# Nanobody mutations against an SsfX3-like N-terminal domain

The binder covered a surface of strands and adjoining loops on an SsfX3-like N-terminal domain-containing protein from *Nesterenkonia*, where hydrophobic side chains lay among several acidic ones. All structures and binding outcomes here were computed, and none was measured in an assay.

Target sequence: MRLSAEALAPLLHGALEHEVTSRGLLPWRLPAAARRQTTDPGVARVAAEPSGVHLDFRTEATDIVLLTHPTRELTGDEAVDAAVYDVVVDGELYAQLRAPVQGVGTTRRGDPITGEVASTGGADARIELLPLPPGTHDVQIWLPHEERTELIGLETDAELSPSVAAGKTRWLHHGSSISHGFAVSHPTGT

Starting nanobody (VHH): QVQLQESGGGLVQAGGSLRLSCAASGSISDSYYWGWYRQAPGKLRELVAAINSQGSANYADSVKGRFTISRDNAKNTVYLQMNSLKAEDTAVYYCNARKLPIDGREDYWGQGTQVTVSS

In silico complex, binder last:
Amino acid sequence: MRLSAEALAPLLHGALEHEVTSRGLLPWRLPAAARRQTTDPGVARVAAEPSGVHLDFRTEATDIVLLTHPTRELTGDEAVDAAVYDVVVDGELYAQLRAPVQGVGTTRRGDPITGEVASTGGADARIELLPLPPGTHDVQIWLPHEERTELIGLETDAELSPSVAAGKTRWLHHGSSISHGFAVSHPTGT
Amino acid sequence: QVQLQESGGGLVQAGGSLRLSCAASGSISDSYYWGWYRQAPGKLRELVAAINSQGSANYADSVKGRFTISRDNAKNTVYLQMNSLKAEDTAVYYCNARKLPIDGREDYWGQGTQVTVSS
Repeated sequence: MRLSAEALAPLLHGALEHEVTSRGLLPWRLPAAARRQTTDPGVARVAAEPSGVHLDFRTEATDIVLLTHPTRELTGDEAVDAAVYDVVVDGELYAQLRAPVQGVGTTRRGDPITGEVASTGGADARIELLPLPPGTHDVQIWLPHEERTELIGLETDAELSPSVAAGKTRWLHHGSSISHGFAVSHPTGT
Repeated sequence: QVQLQESGGGLVQAGGSLRLSCAASGSISDSYYWGWYRQAPGKLRELVAAINSQGSANYADSVKGRFTISRDNAKNTVYLQMNSLKAEDTAVYYCNARKLPIDGREDYWGQGTQVTVSS
């Protein structure tokens, strides 16, 4: 079955508010009033980038695909790095999913000499969760903090409901992380 | 129709290594993801490792750091590199390929290959 972006709104945590866009749901860290008052594009871009934003739900699903549209800001010949989504199952890190890069999302690339910005659009991202264990689980999907992420919807083989244990996870509550040897793009690095 | 063929199982001493292969017959798109499962006598089948179409992988805690899943899309083949094998790794290992999920009716299993780890 496919869930719309609106169906994901009750599952969304860690955002101050969210905006309904033509693609779906964009989480924000700044209130709408503060966004309208700023003229600095860097501030608005940072406020839209999800840091600590996650979906939190209970399910019996085995298969889940999250549909998103990322927007990135790059300079010059800077390479597009794959964004990382962390999947937490029953309070433990289950997987780290690299988003597809080629032909995916919106890339805004600035020329460091002229200051001109070129925007290249691409397809929506399909974030394929690795198979969940059998039975009922509390699942969190943590969004990458380095890019703006529009939530479009979710494909699943079972219903999702709000988690009774929402907002409780062992690896995020102390600033400590599960050791996995990866760099600063990991959401727990905040 | 897809058929999966495992190979590379056998008898190995504890601390040794094996590499399992699973080749698909017929055409498999890049949108499939793969898993290795195992079943020891008297136990339920368990996920060992999975890899999605984008190359992200997950491992059971019992094999993390010792096993590595990889895929070669050009050969329609998935591999499980098993290092530092333990007696507890003795099982039948099954390859799984699956297409995601809205019409999630395409779920393929291999016949299994025996891995036996002697002390």

Numbering is sequential along each chain. At the start, the binder's CDR2 lay across target Tyr94, Leu97, Arg98, Pro100, Glu128 and Leu130, while CDR3 reached Asp63, Val65 and Glu155. All three CDRs met target Pro131. The starting design served as the first lead.

## 1. N58E

N58E, in CDR2, was predicted to be severely damaging. Binder Asn58 had rested against target Tyr94 and Leu130, whereas the mutant had no reliable bound arrangement. Burying a carboxylate against these hydrophobic residues was probably costly. The lead was unchanged.

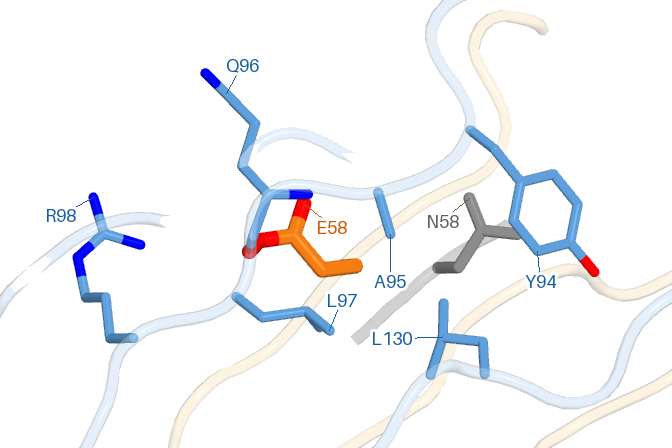
N58E near target Tyr94, Leu97 and Leu130, with the old side chain gray, the new one orange and target residues blue. Only one of the repeated predictions is pictured each time, with dashes for its possible hydrogen bonds; the description keeps to bonds found in a majority of the models.

## 2. S31G, N52G, S56N and R98F

Combining S31G (CDR1), N52G and S56N (CDR2) and R98F (CDR3) was predicted to be highly damaging. In the lead, binder Ser31 grazed target Glu128, Asn52 hydrogen-bonded to the Glu128 backbone, Ser56 bonded to the target's Arg98 backbone, and the binder's own Arg98 formed a salt bridge with target Asp63. The discarded mutant could not be placed convincingly, and no single mutation could be blamed.

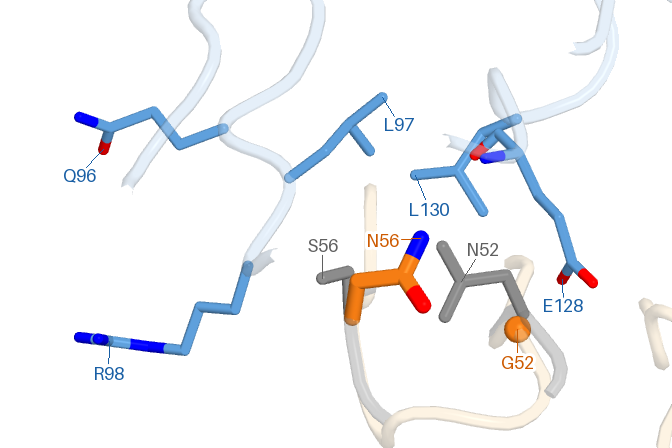
S56N and N52G overlaid on the earlier pose, near target Leu97, Arg98, Glu128 and Leu130.

## 3. N58I

The CDR2 mutation N58I was predicted to be strongly advantageous. Isoleucine kept asparagine's contacts with target Tyr94 and Leu130 and added Ala95, while binder Ser56 gained a hydrogen bond to the target's Gln96 backbone. Together with the glutamate result, this suggested a patch best covered by a nonpolar side chain. The mutant became the current lead.

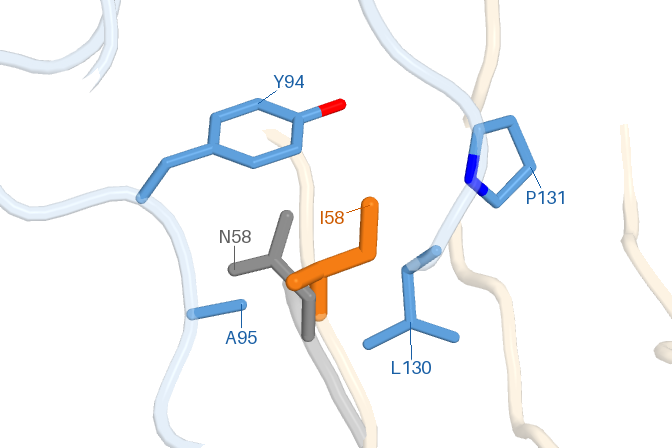
N58I beside target Tyr94, Ala95 and Leu130.

## 4. S56V and I102K

Pairing S56V in CDR2 with I102K in CDR3 was predicted to be very damaging. Binder Ser56 had bonded to the backbone of target Gln96 and Arg98, and Ile102 had leaned on target Glu155. No dependable complex emerged. Valine lacks a hydrogen-bonding side chain, a possible cause, although its effect was not separated from the lysine's. Neither was kept.

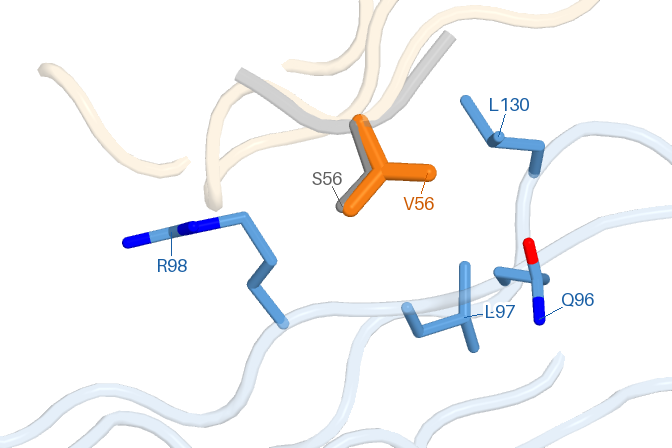
S56V overlaid on the earlier pose, near target Gln96, Leu97 and Arg98.

## 5. S31D and N52D

S31D in CDR1 and N52D in CDR2 were together predicted to be severely damaging. Both binder positions had bordered target Glu128, with Asn52 bonding to its backbone and also touching Leu130. The mutant found no credible binding position and was dropped. Charge repulsion was a likely reason, and aspartate also lacks asparagine's hydrogen-bond donor.

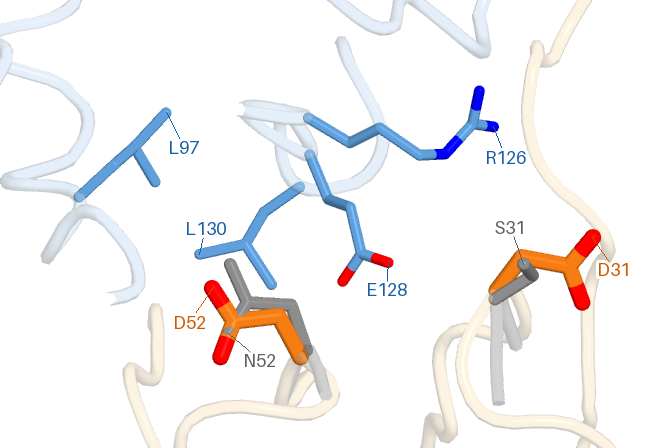
N52D and S31D overlaid on the earlier pose, near target Arg126, Glu128 and Leu130.

## 6. Y33W

Y33W, in CDR1, was predicted to be damaging. Tryptophan still lay against target Pro131 but lacked tyrosine's hydrogen bond to target Asp63, and binder Ser56 lost its bond to target Gln96. The larger ring may have disturbed the fit beyond its own site. The current lead stood.

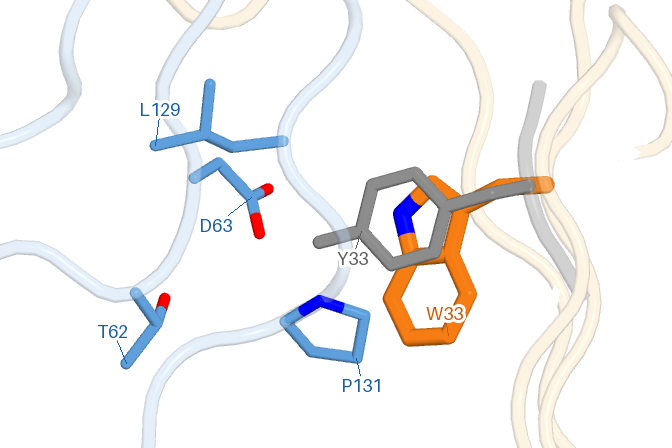
Y33W near target Asp63 and Pro131.

## 7. P101R

For P101R in CDR3, the predicted effect was heavily damaging. Proline had sat against target Asp63 and Thr156; arginine formed a salt bridge with Asp157 and a backbone hydrogen bond to Asp63. However, binder Tyr33 and Ser56 lost their bonds to target Asp63 and Gln96, respectively. The new charge pair apparently did not repay the rearrangement in this setting, and the mutant was set aside.

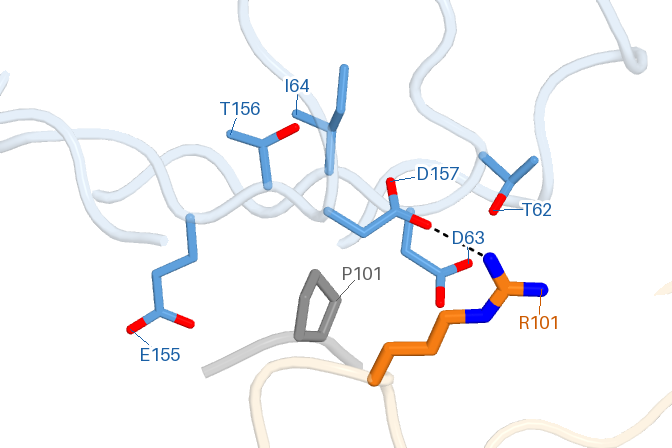
P101R near target Asp63, Thr156 and Asp157.

## 8. Y32N, S56N, P101R and I102G

Y32N (CDR1), S56N (CDR2), and P101R and I102G (CDR3) were jointly predicted to be advantageous. The binder shifted, and Gly102 replaced isoleucine's contact with target Glu155 by a backbone-to-backbone hydrogen bond with target Met1. Binder Leu100 exchanged target Val65 for Glu155 and Thr156, and binder Arg98 gained a bond to target Thr62.

Binder Asn56 held the target's Arg98 backbone but no longer Gln96, Asn32 went from no stable contact to a faint one, and Arg101 had no lasting contact. Glycine's flexibility may have let CDR3 settle differently, making room for an arginine that had been harmful alone, but no mutation could be credited individually. All four entered the current lead.

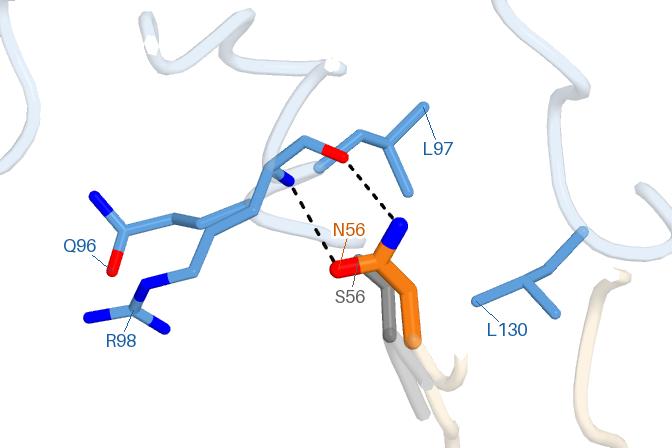
S56N beside target Gln96, Leu97 and Arg98.

## 9. L100D

L100D, in CDR3, was predicted to be highly damaging. Leucine had covered target Asp63, Glu155 and Thr156, whereas aspartate brought a like charge near Asp63. The binder moved and lost its hold on target Met1, Thr62 and Pro100. Repulsion and lost packing probably both contributed, and leucine stayed.

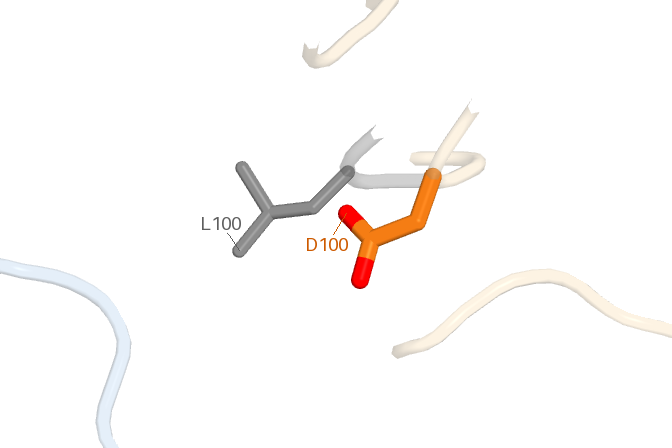
L100D with the old binder overlaid on the new pose and no target residue close enough to draw.

## 10. N56E and G102N

The prediction for N56E (CDR2) with G102N (CDR3) was severely damaging. Both binder positions kept their hydrogen bonds, to the backbones of target Arg98 and Met1, respectively. Glu56 packed less against target Arg98, and binder Arg98 lost its bond to target Thr62. These modest changes did not explain so large a decline. The pair was dropped.

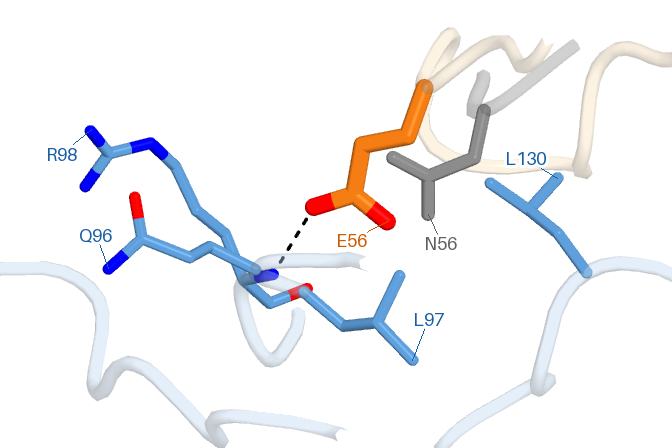
N56E beside target Leu97 and Arg98.

## 11. Y33T and A57T

Y33T in CDR1 with A57T in CDR2 was predicted to be advantageous. Binder Thr33 kept target Pro131 but gave up the bond to Asp63, while position 57 only brushed target Leu130, as before. Binder Arg98 gained contact with target Pro131 while losing Thr62, and Leu100 regained target Val65.

Since tryptophan had also lost the Asp63 bond, size may have mattered more at position 33 than that bond, although A57T could have contributed. Both mutations joined the current lead.

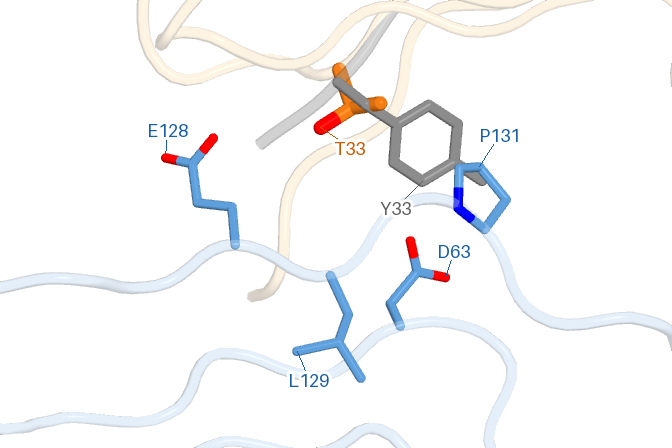
Y33T near target Asp63 and Pro131.

## 12. S31T and D103G

Together, S31T (CDR1) and D103G (CDR3) were predicted to be damaging. Binder position 31 lost its faint contact with target Glu128, and position 103 had no stable partner in either design. Binder Asn32 and Leu100 gained contacts with target Glu128 and Arg126, respectively, but Gly102 lost its bond to target Met1, perhaps because neighboring glycines loosened the loop. Neither mutation was retained.

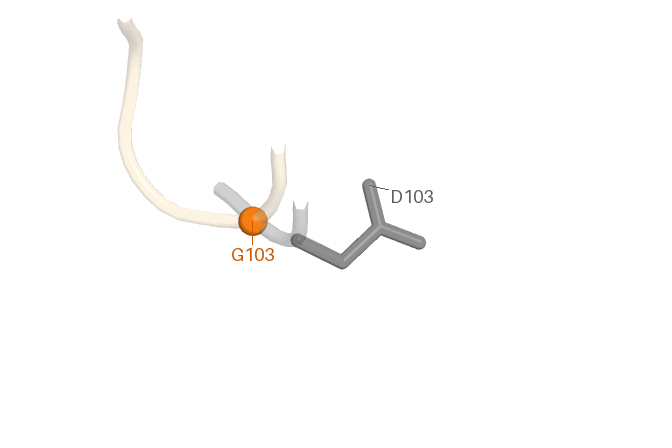
D103G with the old binder overlaid on the new pose and no target residue near enough to show.

## 13. N52L

N52L, in CDR2, was predicted to be very damaging. Leucine still touched target Glu128 but lost asparagine's backbone hydrogen bond and its contact with Leu130. Binder Ser53 also lost a bond to Glu128, and neighboring contacts were rearranged. The amide thus appeared to anchor CDR2, consistent with the earlier glycine and aspartate mutants. Asparagine stayed.

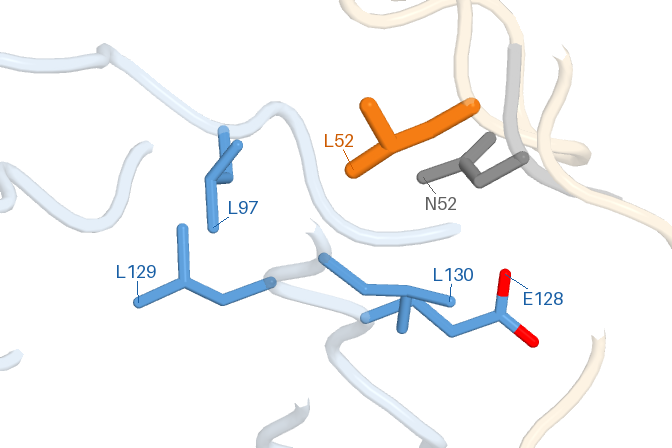
N52L near target Glu128 and Leu130.

## 14. A50L, S53R, N56D and R98H

A50L, S53R and N56D in CDR2, with R98H in CDR3, were predicted to be severely damaging. Binder Leu50 only skimmed target Pro131, where alanine had fitted closely. Arg53 lost serine's hydrogen bonds to target Glu128, and Asn52 let go of that residue too. His98 reduced the salt bridge with target Asp63 to a hydrogen bond. Binder Asp56 gained a salt bridge with target Arg98, apparently too little to offset these losses. The set was rejected.

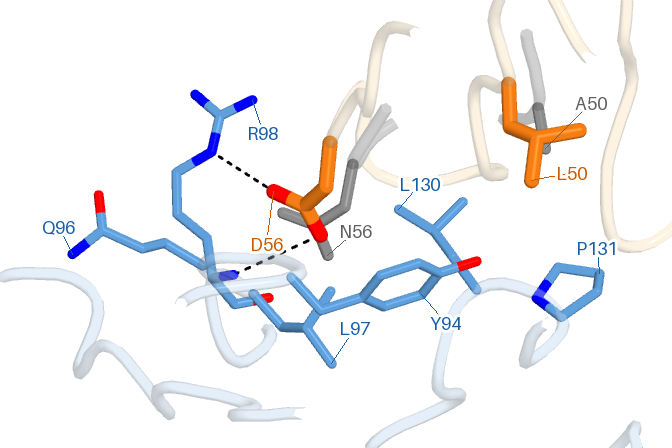
N56D and A50L near target Tyr94, Arg98, Leu130 and Pro131.

## 15. A50W and L100Q

A50W (CDR2) plus L100Q (CDR3) was predicted to be strongly damaging. Binder Leu100 had spanned target Asp63 to Val65 and Glu155 to Asp157, but glutamine reached only Asp63. Trp50 still met target Pro131, while binder Asn52 and Ser53 loosened their grip on Glu128. Crowding at position 50 and poorer packing at 100 were both plausible causes. The current lead remained.

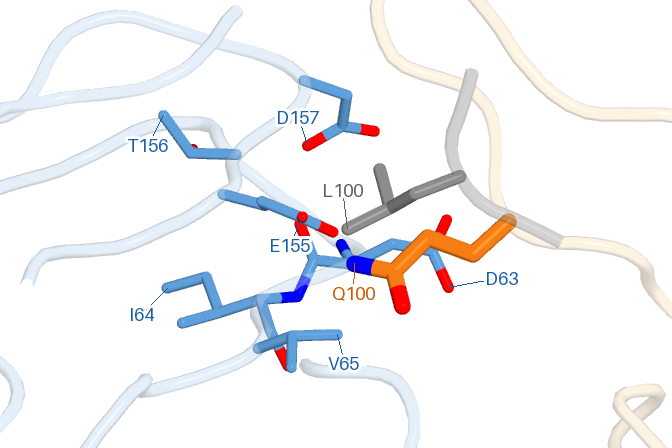
L100Q near target Asp63, Val65, Glu155 and Asp157.

## What the predictions favor at this surface

The best design was mutant 11, carrying Y32N, Y33T, S56N, A57T, N58I, P101R and I102G. Its interface was modelled confidently, and it was predicted to bind far better than the start.

Final sequence: QVQLQESGGGLVQAGGSLRLSCAASGSISDSNTWGWYRQAPGKLRELVAAINSQGNTIYADSVKGRFTISRDNAKNTVYLQMNSLKAEDTAVYYCNARKLRGDGREDYWGQGTQVTVSS

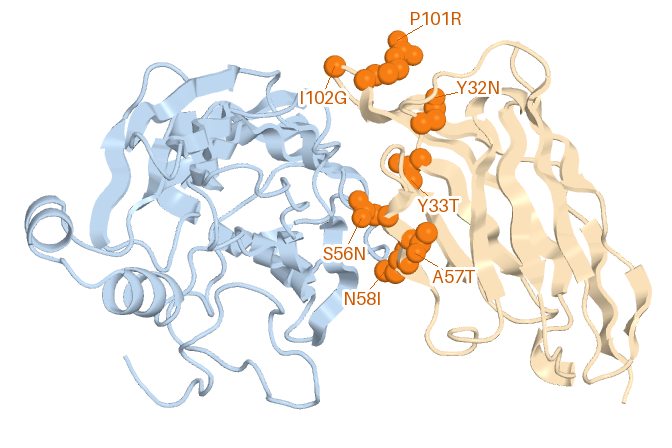
The final complex, with the target pale blue, the binder pale orange and side chains differing from the start as orange spheres.

In CDR2, the predictions favored hydrophobic isoleucine at 58 against target Tyr94 and Leu130, and Asn52 and Ser53 hydrogen-bonded to target Glu128. A neutral polar residue at 56 suited the target's Arg98 backbone. Small residues at binder positions 33 and 50 appeared to suit target Pro131, though the evidence came mostly from combined mutations.

In CDR3, the favored design had Leu100 lying across the target's Asp63 and Glu155 strands, with Gly102 bonded to target Met1. Binder Arg98 formed a salt bridge with target Asp63, and Arg105, never mutated, paired with Asp63 and Asp157.

The predictions argued against acidic residues at binder positions 58 and 100, replacing Asn52, and tryptophan at 33. Less directly, they disfavored bulk at 50 and acids at 56. New salt bridges did not compensate when the established hydrogen bonds and packing were disturbed.